A phenylalanine sits on a loop of cellular retinoic acid-binding protein 1, next to a helix bearing a second phenylalanine and two methionines. This greasy patch is the site for a series of variants of a 75-residue helical minibinder. Every structure and every change in binding here is computed, not measured.

The target: MVDQFIGTWKMTSSENFDEYMKAIGVGFATRQMGNMAKPNLLFSVDDGVISMKSQTAFKTVEIKFKLNEQFDETTADDRKTKTLITFENGKLVQKQMWDGKTTTLEREIQDGKLIAKCIMDDVVAVRTYEKEA

The starting binder: NPHYELLEMLFNIALENPDDEEFQDEFRGVFRELKKRGNEMYARYSRSTEDLEMRSVAIRFHALIGQVDAWFRAR

Modelled complex:
Amino acid sequence: MVDQFIGTWKMTSSENFDEYMKAIGVGFATRQMGNMAKPNLLFSVDDGVISMKSQTAFKTVEIKFKLNEQFDETTADDRKTKTLITFENGKLVQKQMWDGKTTTLEREIQDGKLIAKCIMDDVVAVRTYEKEA
Amino acid sequence: NPHYELLEMLFNIALENPDDEEFQDEFRGVFRELKKRGNEMYARYSRSTEDLEMRSVAIRFHALIGQVDAWFRAR
Repeated sequence: MVDQFIGTWKMTSSENFDEYMKAIGVGFATRQMGNMAKPNLLFSVDDGVISMKSQTAFKTVEIKFKLNEQFDETTADDRKTKTLITFENGKLVQKQMWDGKTTTLEREIQDGKLIAKCIMDDVVAVRTYEKEA
Repeated sequence: NPHYELLEMLFNIALENPDDEEFQDEFRGVFRELKKRGNEMYARYSRSTEDLEMRSVAIRFHALIGQVDAWFRAR
């Protein structure tokens, strides 16, 4: 159920994120910004519409979506993607498609922590968040 | 301040790698966004009597922006 994601989450760890950013085509200067960022992730649901907001010192990005309905997304790194988000096997699965490429971001709750896996080909980054409230 | 820190880091890398045109083009794009933030901070805090720490940061950030602008102009 997506209700388990509702709330404010602070990132507490990040592993292999530079390699993930390289794999999706982010240039060196922009990757330094991404490596310095410590996002808060804000989840809410209103009448079946999910809002996911990422806040850092550098940028705030928000997407609003319904599960199983493709939408146009502009990512924090300025890709224009066709994006589909589903709920599968306890995971919130976000697929972004652009320029003939696909990347997958999987989010799940493990032991009260939000685990985000960023997957591009054989590159996997893991970012962990703890609930603020 | 993370915006100031990022600009300083990228500028140092640019100074150490003057022939890396691909990096310089990307840096120019990132710099444009950092400059916007620095100009906003300068407008808000540069004459502040209530927040001397933010005033100091805003002035230093503005000065660094001027250095980076001049460096790009000279190339």

On the binder's first helix, P2 and H3 meet the loop phenylalanine, target F58, while L6 nestles among target Q32, M33, M36 and F58. Binder M9, L10 and I13 continue along the target helix. From the binder's second helix, F23 touches target F28 and A29, and E26 hydrogen-bonds to the target backbone at F28, A29 and T30, as well as to the T30 side chain. This design is the first baseline, and only a candidate that outranks the baseline replaces it.

The L10→N variant is predicted to bind less strongly. The leucine rests against target A29 and Q32, and with asparagine there is no reliable model of the complex. A polar amide is presumably a poor substitute for hydrocarbon against the alanine's methyl group.

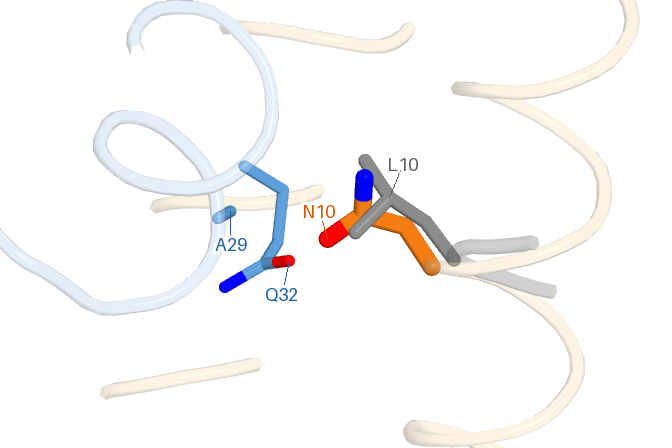
L10→N beside target A29 and Q32, with the old side chain in gray, the new one in orange and target residues in blue. Each close-up shows one of several predicted models, with close polar atoms joined by dashes; the discussion ignores those that don't recur across predictions.

The predicted affinity with E26→R is about equal to the baseline's. The binder adopts a different pose, in which arginine lies against target M36 and the glutamate's hydrogen bonds are gone. The tie therefore says little about how arginine suits the original spot, and E26 stays.

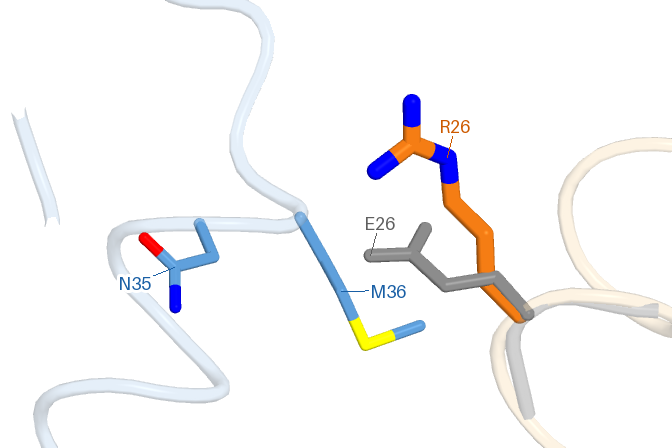
E26→R with target N35 and M36, the old binder laid onto the new pose.

Next is H3→V + E26→V. Predicted verdict: a large loss. The candidate cannot be placed confidently on the target. Binder H3 had touched target F58, and valine cannot make the side-chain hydrogen bonds of binder E26. Those bonds are a plausible cause, though this pair cannot separate the two mutations.

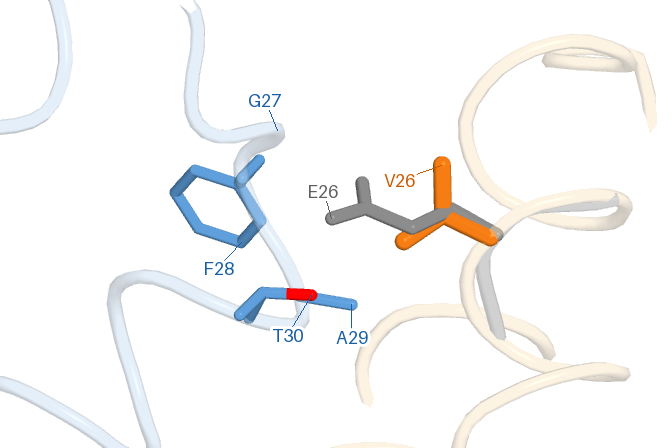
E26→V laid onto the earlier pose, with target G27, F28, A29 and T30.

The E26→D variant is predicted to bind far more strongly, and it becomes the baseline. Aspartate keeps the same hydrogen bonds and the contacts with target G27 and A29. This is the start of a target helix, where exposed backbone NH groups welcome a carboxylate. Being one carbon shorter, aspartate may hold that position with less flexibility. The packing also shifts: binder V30 and E33 reach target T30 and M33 respectively, while binder P2 leaves the loop and L10 loses target Q32.

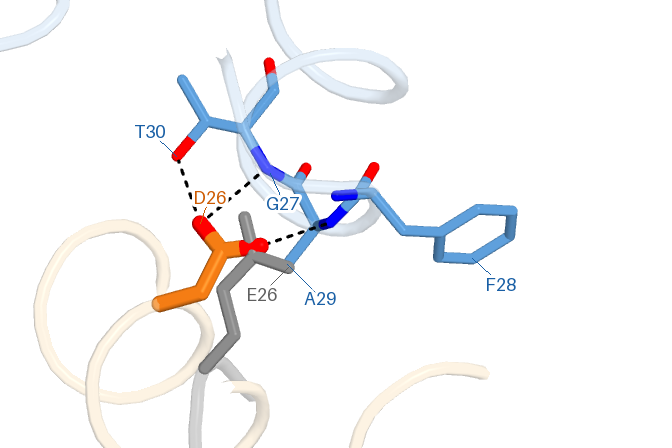
E26→D with target G27, F28, A29 and T30.

The computed affinity with M9→V + E33→D trails the baseline's by a wide margin. In the baseline, binder M9 touches target F28 and binder E33 touches target M33. Neither shorter replacement keeps a steady contact, and binder V30 loses target M33 too. Lost reach may be the problem, despite new contacts from binder P2, H3 and L10.

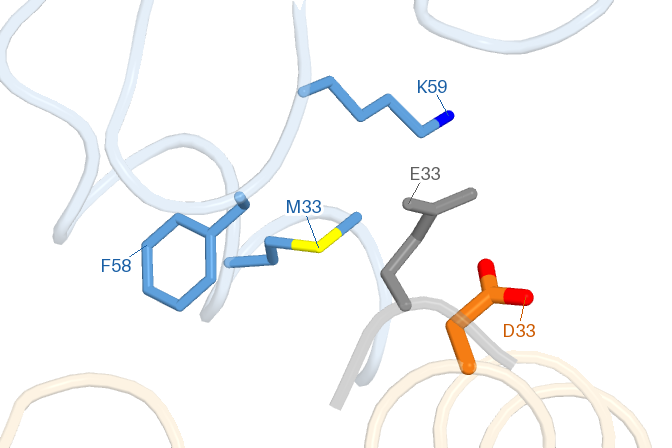
E33→D with target M33, F58 and K59.

For Q24→L + E33→I, the predicted verdict is a gain, and both mutations carry forward. Binder position 24 has no lasting contact with the target before or after. Isoleucine at 33 keeps target M33 and adds F58, oily neighbors that should suit it better than a charged glutamate. Binder H3 also gains a hydrogen bond to the target backbone at A57, and binder F23 meets target F28.

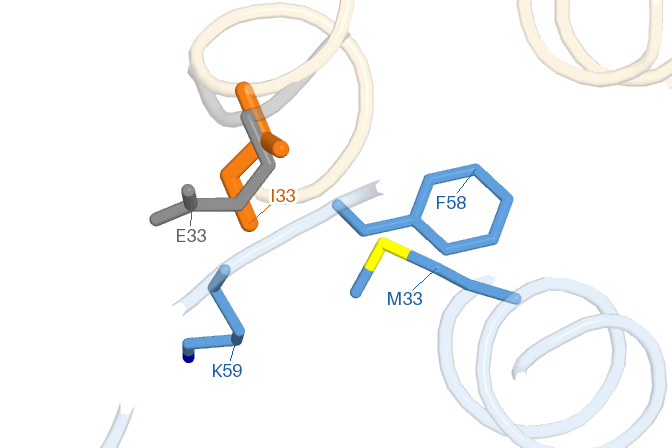
E33→I with target M33, F58 and K59.

The D26→Y variant is expected to bind far less strongly. No dependable pose emerges. Tyrosine removes the carboxylate that capped the target helix, and its ring is probably hard to accommodate beside target G27 and A29.

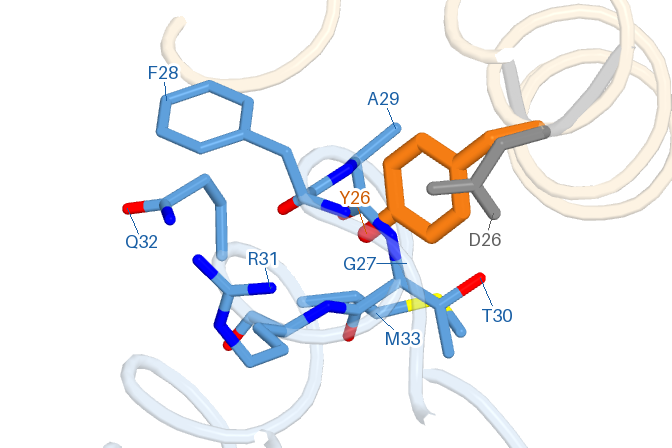
D26→Y laid onto the earlier pose, with target residues G27 through M33.

The modelled affinity with H3→V exceeds the baseline's, so valine is kept. It touches target A57 and F58 as histidine did, but gives up the backbone hydrogen bond, while binder F23 gains target A29. A compact nonpolar group seems to suit the loop better. This also points to E26→V as the trouble in the earlier pair, although the background has since changed.

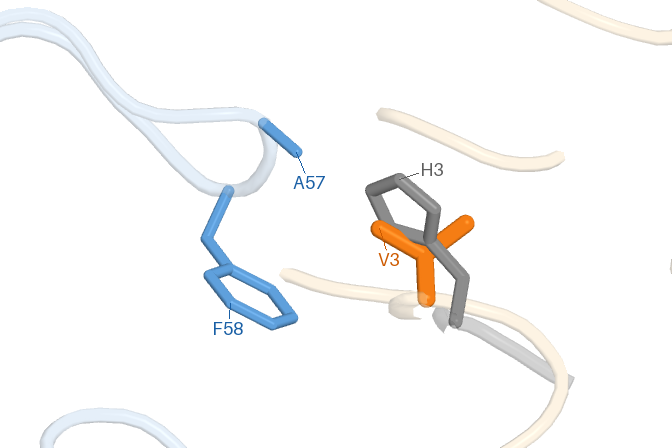
H3→V with target A57 and F58.

Next comes L10→M + L34→Y. Predicted verdict: a large loss. Methionine keeps target A29 but not Q32, and binder position 34 trades target F58 for M33. Binder L6 loses both of those last two partners, and V3 slips from target A57 toward M36. The new side chains may be disturbing the fit, but neither can be blamed alone.

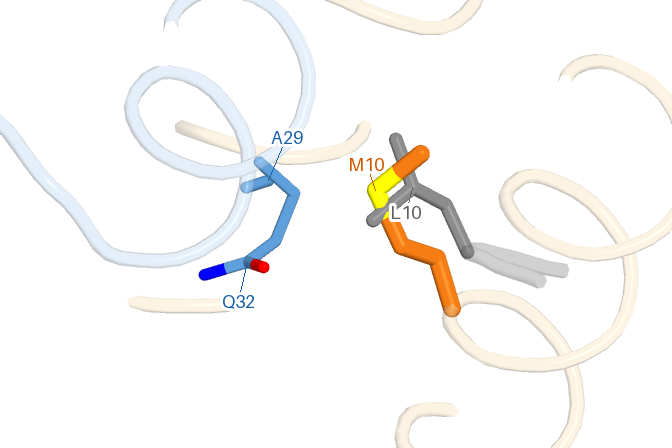
L10→M with target A29 and Q32.

The L6→V + L10→V variant is expected to bind less strongly. Both valines touch the same target residues as the leucines, so their partners alone do not explain the drop. Shorter, beta-branched side chains may fill the space less well, and valine is generally less comfortable in a helix.

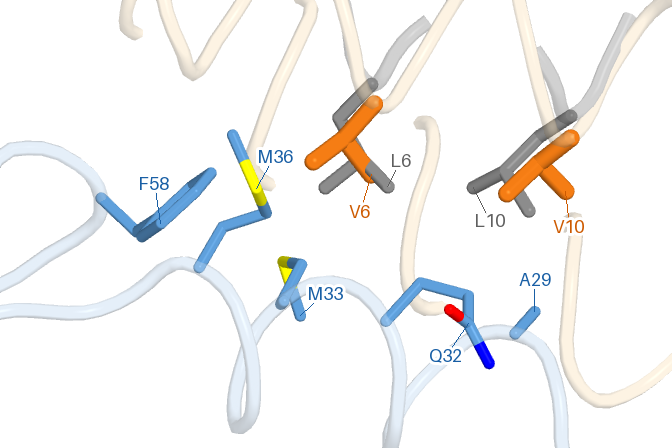
L6→V + L10→V with target A29, Q32, M33, M36 and F58.

The predicted affinity with V3→I + F27→Y falls below the baseline's. Isoleucine still meets target A57 and F58, and either ring at binder position 27 only grazes target A29. The contacts offer no explanation here.

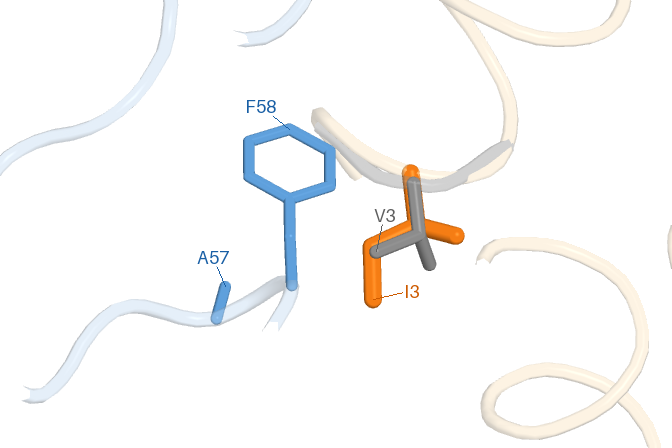
V3→I with target A57 and F58.

For D26→L, the computed verdict is a large loss. Leucine resembles aspartate in shape, but its side chain cannot accept hydrogen bonds from target F28, A29 and T30, and the pose becomes uncertain. This spot appears to need the polar chemistry as well as the fit.

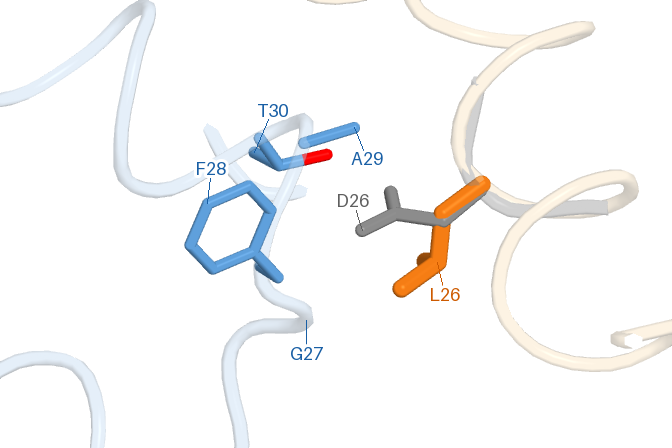
D26→L laid onto the earlier pose, with target G27, F28, A29 and T30.

The V3→Y variant is predicted to bind less strongly. Tyrosine keeps target A57 and F58 and extends to M36, but binder L6 loses target F58 and binder F23 loses target A29. Other contacts appear elsewhere, yet the big ring may displace packing that matters more.

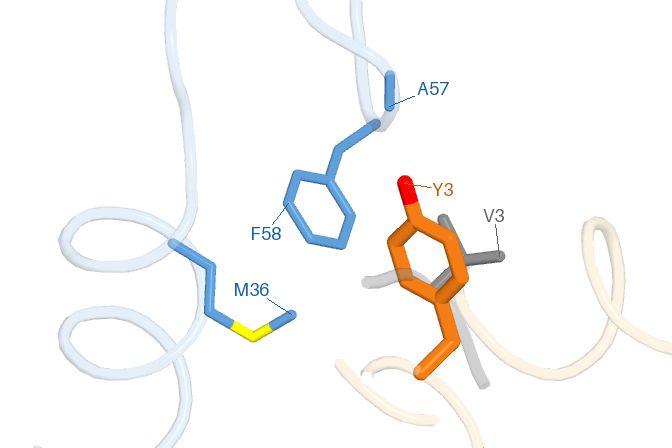
V3→Y with target M36, A57 and F58.

The expected affinity with E5→W roughly matches the baseline's. Glutamate only brushes target M36, whereas tryptophan settles against it, and binder I33 picks up target K59. Extra contact at this edge apparently adds little, and E5 stays.

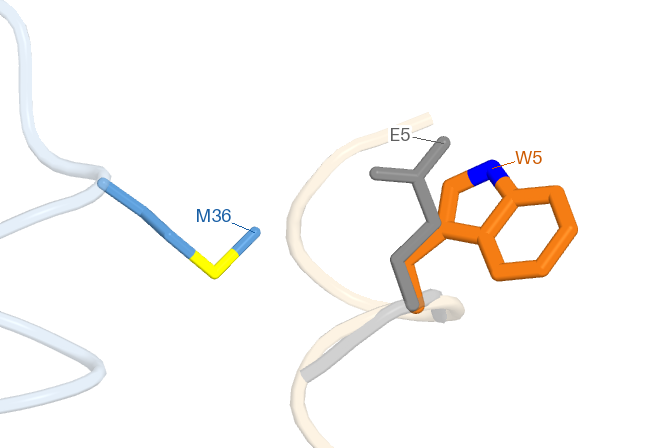
E5→W with target M36.

Next is M9→L + L24→Q. Predicted verdict: neutral, leaving the baseline unchanged. Binder M9 touches target Q32 in this baseline, and leucine lets that contact go. Binder position 24 has no steady partner either way. Restoring its glutamine at no evident cost suggests that E33→I drove the earlier gain, though neither candidate isolates it.

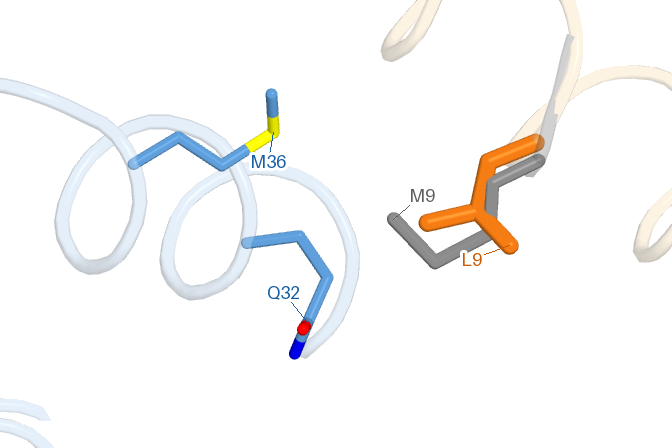
M9→L with target Q32 and M36.

The R37→F variant is predicted to bind less strongly. Arginine lies against target F58, while the new phenylalanine meets target A57 instead. Binder V3 then loses target A57, and binder L6 loses target F58. A long, flexible, positively charged side chain can pair well with an aromatic ring, and a rigid replacement may crowd the loop.

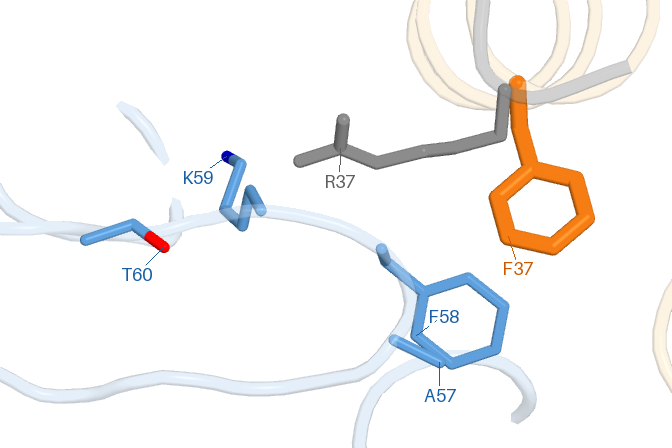
R37→F with target A57, F58, K59 and T60.

The computed affinity with L6→F trails the baseline's. Phenylalanine keeps target Q32, M33, M36 and F58, while binder F23 loses target A29 and binder I33 gains target K59. The contacts give no clear cause, but the ring may be too bulky for a space that leucine fills well.

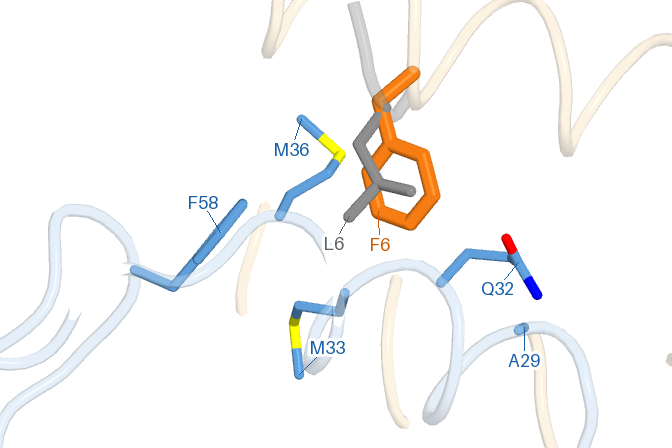
L6→F with target A29, Q32, M33, M36 and F58.

The best design of the series carries H3→V + Q24→L + E26→D + E33→I. It is predicted to bind far more strongly than the start, with a confidently modelled interface.

Its sequence: NPVYELLEMLFNIALENPDDEEFLDDFRGVFRILKKRGNEMYARYSRSTEDLEMRSVAIRFHALIGQVDAWFRAR

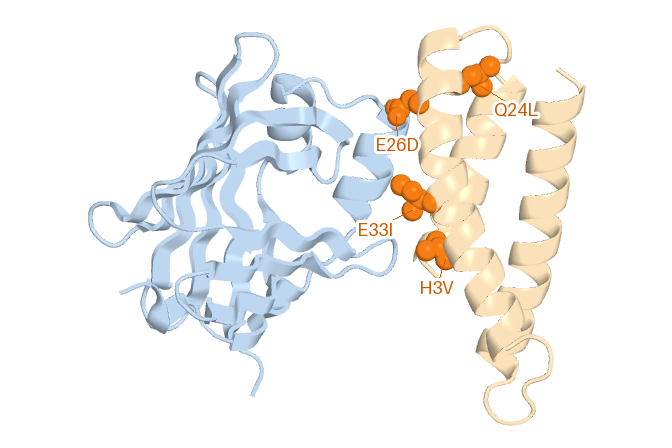
The whole final complex, with the target in pale blue, the binder in pale orange and the side chains that differ from the start as orange spheres.

Above all, the predictions favor aspartate at binder position 26, hydrogen-bonded to the start of the target helix at F28, A29 and T30. Glutamate makes the same bonds but ranks far lower, arginine changes the pose, and leucine or tyrosine leaves no reliable pose.

Around that anchor, they favor aliphatic side chains of the appropriate size: binder V3 against target A57 and F58, binder L6 among the target methionines and F58, binder L10 over target A29 and Q32, and probably binder I33 on target M33. Binder L34 and R37 are best left against target F58. Binder I13, F23 and V30 complete the interface but are never varied, while positions 5 and 24 look tolerant. The changes to avoid are a lost carboxylate at binder position 26, a small polar residue at 10, valines at both 6 and 10, and aromatic rings at 3, 6, 37 and possibly 34, around the target's loop phenylalanine.